User: How does a small binder grip a helical surface where greasy side chains lie among charged and polar ones? The target is an ESAT-6-like protein from Bacillales, and the binder has 76 residues.

Target: MNSSHVRALARVFQTASDDIKTEEFKLKQSVQNHADEWKGKARDKFDSALEEAGVLFQRHSDNLYNISRELESAANEVDRVREEIERQRELERLARLKER

Starting binder: MEELRRAAIKLLKTSIRLVEVAREGGPPDKYLSKLVDDLREIAEFLKVISEDDDDEDESSEVIKKAEEILKEFEKQ

Computed backbone of the complex, before any changes:
């Protein structure tokens, strides 16, 4: 797996995190737009479910964002290791040229 | 309620998609465990908010898919 693939994967998780935040925002706006349509026990159940949903949206988006960040860090490490290998190969090539 | 249910279905579909991405050669196994935990919580939430409604269309289908995936990962 190369760093390009790892970064592409990081973007997948970042986009998913952003989409979840957008869906939460849309849900809260929709609730505000319909605030007067509900009352009584149905509204109380809805408010409890909405609060629980908020926790889930936040937790899931945070988890996905963290995975994205860790994948970016891994991609940087892959690049660093590859650059070290290329440097060693070049030094070996130069050493052989001097022997000629 | 309908809008909440639709949002929860979308959240669950997203969680399913990401678990599938992770299985197919994505991130290390430690990330897969976190994704599976999220999937479990989201699926349970959707089941709870769907108990009052006999609508077995999209909610039922997505919950069933999530449960199939969770079985594959239970206690392995």
């Amino acid at each position: 797996m190369n760093s390009s693939h790892v970064r592409a994967l990081a973007r997948v998780f970042q986009t998913a995190s952003d989409d979840i935040k957008t869906e939460e925002f849309k849900l809260k706006q929709s609730v505000q737009n319909h605030a007067d349509e509900w009352k009584g026990k149905a509204r109380d159940k809805f408010d409890s479910a909405l609060e629980e949903a908020g926790v889930l949206f936040q937790r899931h988006s945070d988890n996905l964002y963290n995975i994205s960040r860790e994948l970016e860090s891994a991609a940087n490490e892959v690049d660093r290791v590859r650059e070290e290998i290329e440097r060693q190969r070049e030094l070996e090539r130069l050493a052989r040229l001097k022997e000629r | 309620m309908e809008e909440l249910r639709r949002a929860a279905i979308k959240l669950l579909k997203t969680s399913i998609r990401l678990v599938e991405v992770a299985r197919e050669g994505g991130p290390p196994d430690k990330y897969l465990s976190k994704l599976v935990d999220d999937l479990r919580e989201i699926a349970e939430f959707l089941k709870v908010i769907s108990e009052d409604d006999d609508d077995e269309d999209e909610s039922s289908e997505v919950i069933k898919k999530a449960e199939e995936i969770l079985k594959e990962f239970e206690k392995q």

Model: It must cover nonpolar patches while giving nearby polar groups suitable partners. All structures and effects here come from prediction, with no binding measured. Each round alters the parent, the best binder so far.

User: What does L18Q do in the binder's first helix?

Model: It is expected to enhance affinity and becomes the parent. Glutamine keeps leucine's contacts with target F13, A16 and L64, while binder L11, T14 and S15 gain contacts with target L56, I20 and H60, respectively. The helix may settle differently.

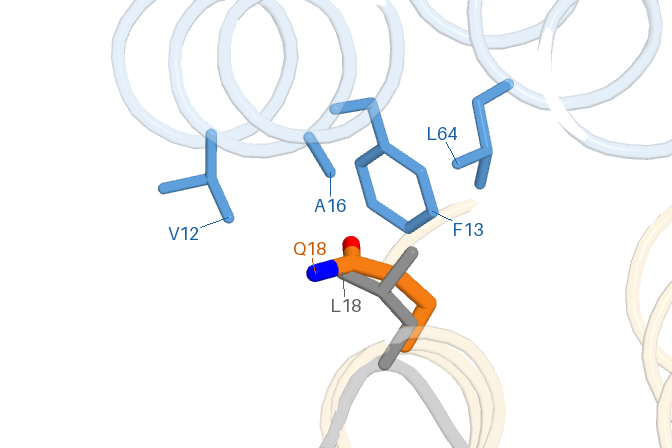
L18Q beside target F13, A16 and L64, with the old side chain gray, the new orange and the target blue. The close-ups each come from a single predicted structure, whose polar contacts are dashed; some don't hold up in repeat predictions, and the text doesn't count them.

User: And K34I, D38F and E41P in the second helix?

Model: Predicted binding is sharply reduced, and no reliable complex emerges. In the parent, D38 hydrogen-bonds to target H60 and N63, and E41 pairs with target R59. Both acids disappear, and proline may also distort the helix.

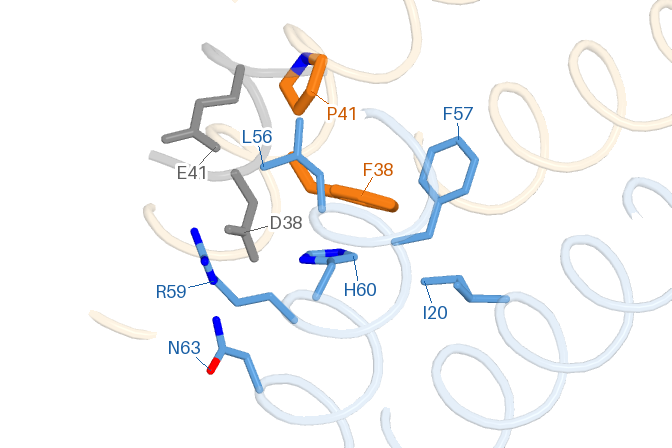
D38F and E41P near target R59, H60 and N63.

User: What about L11F with D52G?

Model: The pair is expected to reduce affinity greatly. Leucine touches target I20, L56, F57 and H60, whereas phenylalanine keeps only I20 and F57, suggesting a poor fit. Loop position 52 also loses its faint contact with target K45.

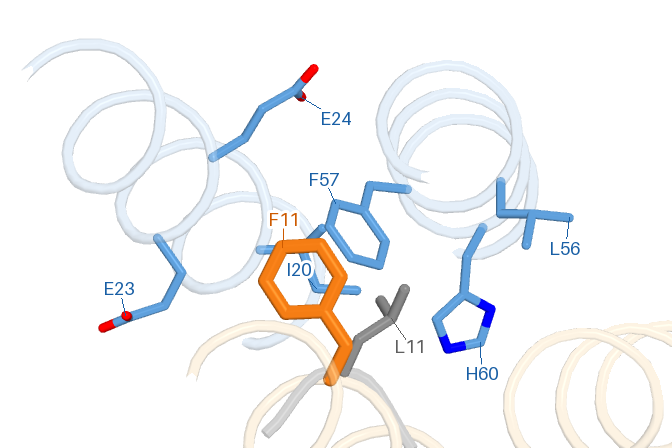
L11F among target I20, L56, F57 and H60.

User: T14L, D38H and E41S?

Model: Predicted binding falls steeply, leaving the placement uncertain. Losing the acids facing target R59, H60 and N63 may be responsible, though leucine could also crowd target I20, which threonine touches.

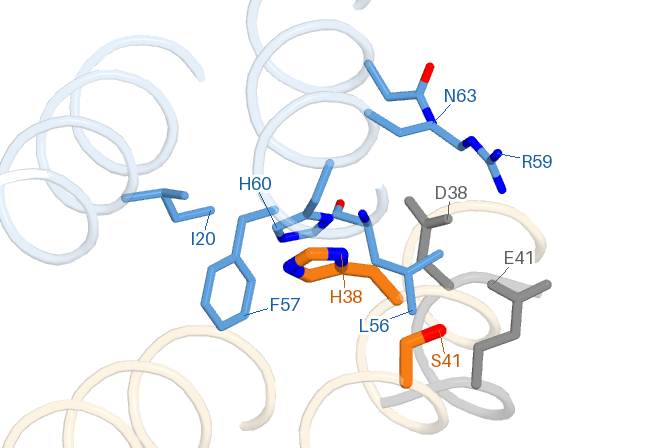
D38H and E41S near target R59, H60 and N63.

User: How do M1I and I42F fare?

Model: A large reduction in affinity is expected, with no dependable binding arrangement. The parent's M1 rests on target F46, and its I42 on target L56 and H60. Either new shape might fit badly.

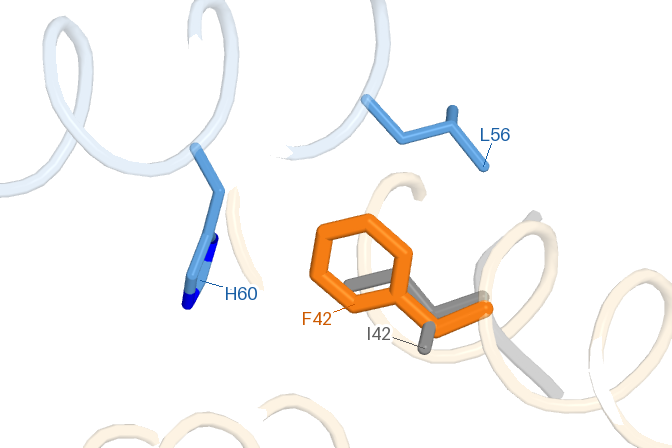
I42F beside target L56 and H60.

User: K10S with D38Y?

Model: Predicted binding is reduced. Serine still touches target E23 but loses lysine's salt bridge. Tyrosine lies against target R59 and N63 without aspartate's hydrogen bonds, so two polar anchors apparently weaken together.

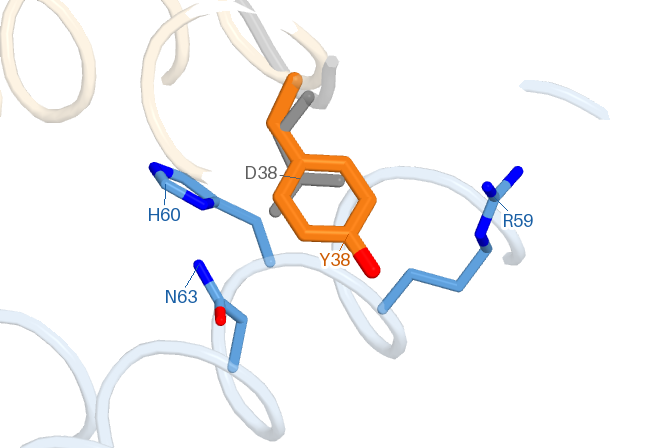
D38Y near target R59, H60 and N63.

User: What happens with P27M in the binder's loop?

Model: Predicted binding is improved, making this the parent. Proline touches target F13 and I67, while methionine touches F13 and L71. Its longer, flexible side chain probably reaches across this nonpolar patch more comfortably.

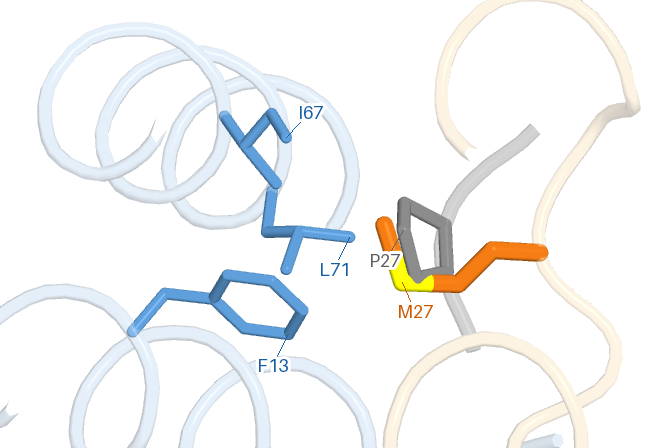
P27M beside target F13, I67 and L71.

User: And M1A at the binder's tip?

Model: It is expected to reduce affinity substantially. Methionine lies against target F46, whereas alanine only grazes F46 and W38. Distant binder V21 also loses target F13, suggesting that this end helps position the whole helix.

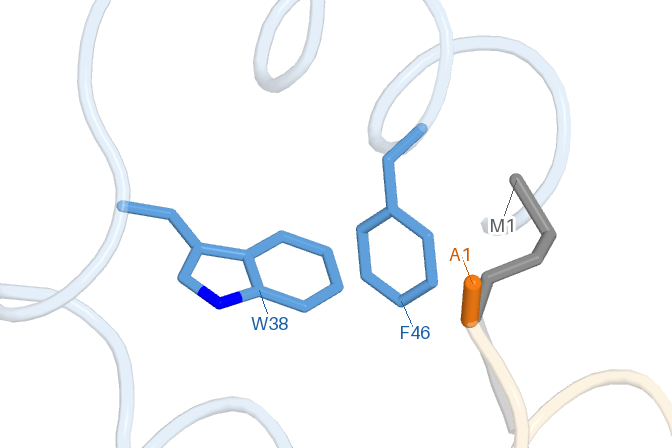
M1A near target W38 and F46.

User: E3I with K30N?

Model: These are expected to enhance affinity, and both enter the parent. Isoleucine replaces a hydrogen bond to target S30 with packing, and binder L4 gains target L27. Position 30 loses a marginal contact with target E70. The added packing plausibly helps, but neither substitution is tested alone.

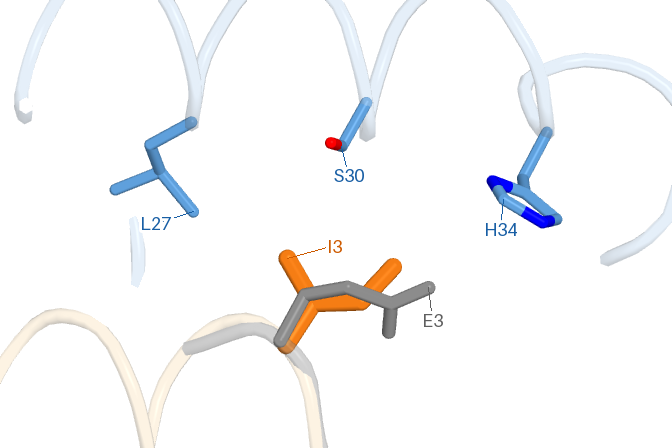
E3I near target L27, S30 and H34.

User: What about K10S, D38Q and E41M?

Model: Predicted binding is greatly reduced. Binder positions 10 and 41 lose their salt bridges to target E23 and R59. Glutamine touches target R59 and H60 without aspartate's hydrogen bonds, so proximity seems a poor replacement for polar pairing.

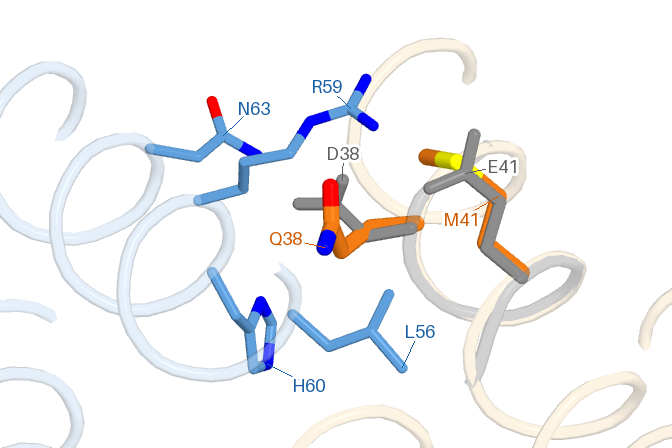
D38Q and E41M near target R59, H60 and N63.

User: L4F, V21Y and F45Q?

Model: Expected affinity drops markedly. Binder F4 keeps leucine's partners and adds target V31, but Y21 loses target F13. Q45 retains only target L56, giving up A49, E52 and A53. The lost packing probably outweighs the gains.

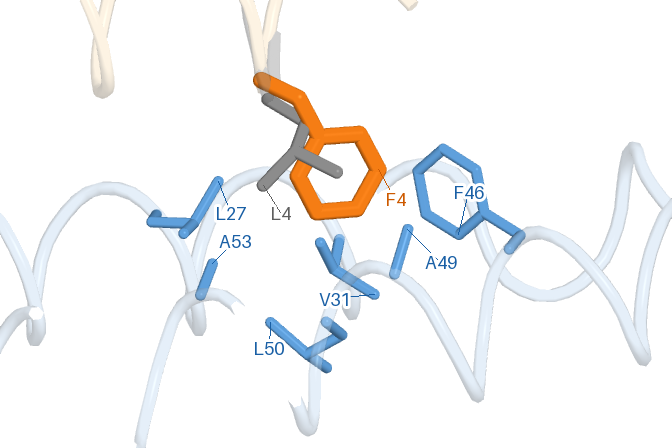
L4F among target L27, V31, F46, A49 and L50.

User: T14W, Q18W and L35S?

Model: Predicted binding is far weaker, without a trustworthy complex to inspect. Two tryptophans may overfill the space by target I20, F13 and A16, while serine removes the leucine that covers target F13 and I67.

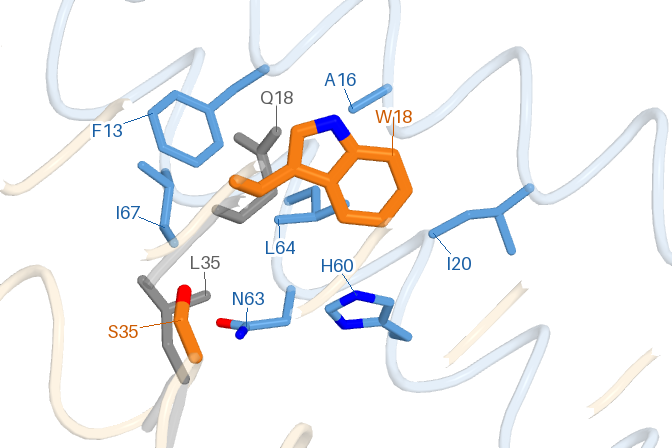
Q18W and L35S near target F13, A16, L64 and I67.

User: M1A, R17H and L35M?

Model: The combination is expected to reduce affinity severely, and its placement is unresolved. Binder R17 has no lasting target contact, while L35 touches target F13 and I67. M1A is already costly alone, so the other two cannot be judged.

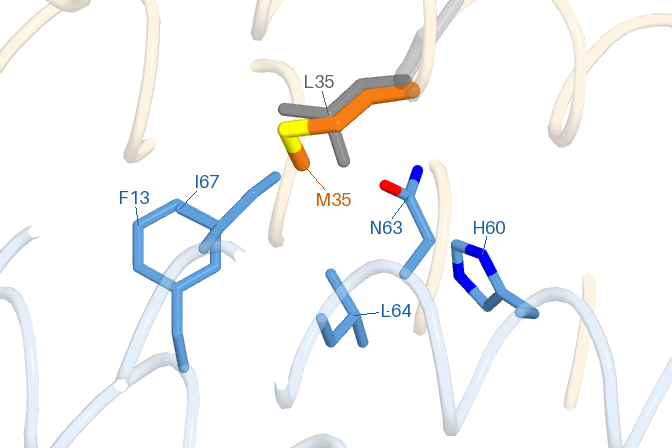
L35M near target F13 and I67.

User: G25N, N30R and K75N?

Model: Predicted binding is improved, and all three carry forward. At the first helix's end, asparagine settles against target L9, which glycine only brushes. Arginine comes just within reach of oppositely charged target E70, and position 75 stays off the interface. Either new contact could help.

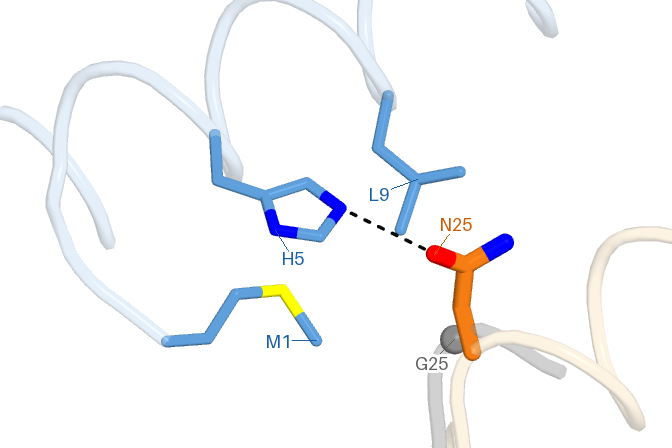
G25N near target M1, H5 and L9.

User: V21N with R30S?

Model: This pair is expected to reduce affinity. Valine rests on target V12 and F13, whereas asparagine merely skims V12, and serine loses the weak approach to target E70. That nonpolar patch probably prefers a hydrocarbon side chain.

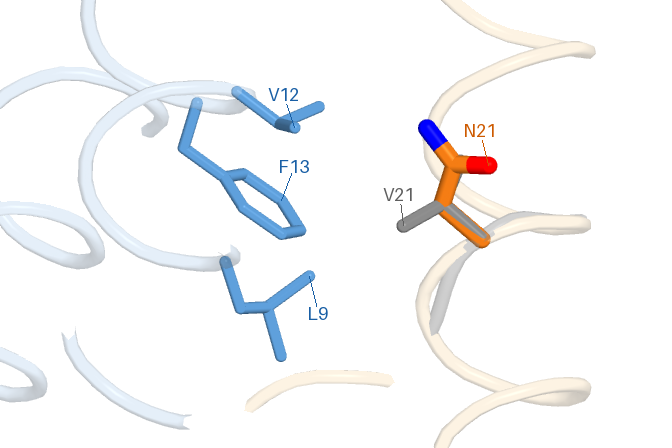
V21N beside target V12 and F13.

User: Y31H, K34I and E41D?

Model: Together they are expected to enhance affinity, giving a new parent. Histidine preserves tyrosine's contact with target I67 and hydrogen bond to E70. Isoleucine sits against target N63, which lysine scarcely reaches. Aspartate keeps the salt bridge to target R59 and adds packing, while binder I42 gains target L56. Shorter side chains may let the helix sit closer.

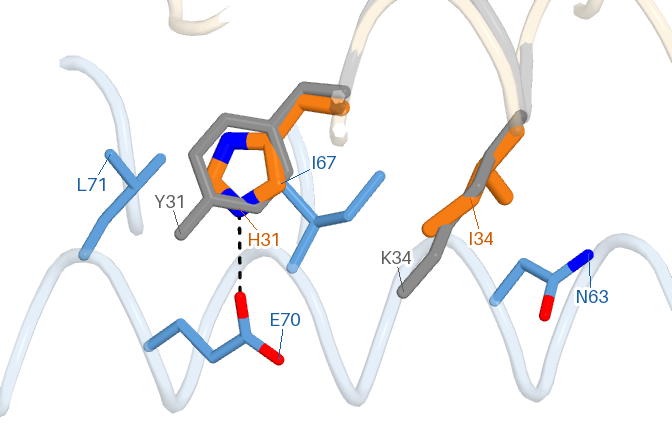
Y31H and K34I near target N63, I67 and E70.

User: And V21I?

Model: Predicted binding is essentially unchanged, so the parent keeps valine. Isoleucine retains target F13 and adds V12, but the extra contact brings no evident benefit.

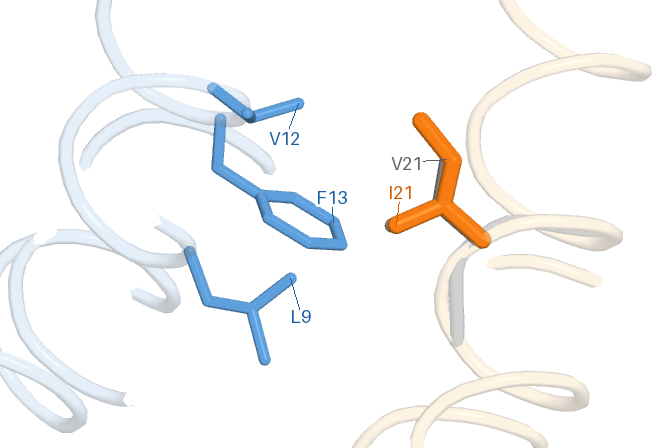
V21I beside target V12 and F13.

User: Which design comes out best overall?

Model: The parent from round 16, with a confidently modelled interface and much better predicted binding than the start. It carries E3I, L18Q, G25N, P27M, K30R, Y31H, K34I, E41D and K75N.

Final binder: MEILRRAAIKLLKTSIRQVEVARENGMPDRHLSILVDDLRDIAEFLKVISEDDDDEDESSEVIKKAEEILKEFENQ

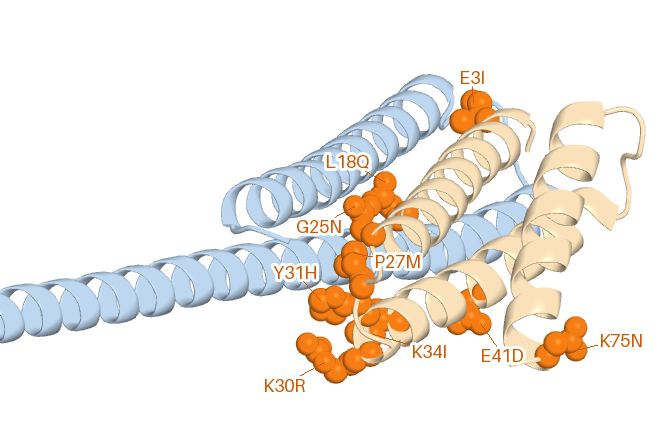
The final complex, with the target pale blue, the binder pale orange and side chains that differ from the start as orange spheres.

User: What does this target want from a binder?

Model: The predictions favor nonpolar packing along both contacting helices. At one end, binder M1 and L4 cover target F46, with I3 against target S30. In the middle, binder L11, I42 and F45 surround target L56. At the other end, binder V21, M27 and L35 gather around target F13, where glutamine is preferred to leucine at binder position 18.

They also favor matched polar partners: binder K10 for target E23, D38 for target H60 and N63, an acid at 41 for target R59, and R30 and H31 for target E70.

The clearest thing to avoid is trimming binder M1 to alanine. Removing those polar pairs, putting aromatics at binder 11, 14, 18 or 42, or making 21, 35 or 45 polar also accompanies weaker predicted binding, though always alongside other substitutions.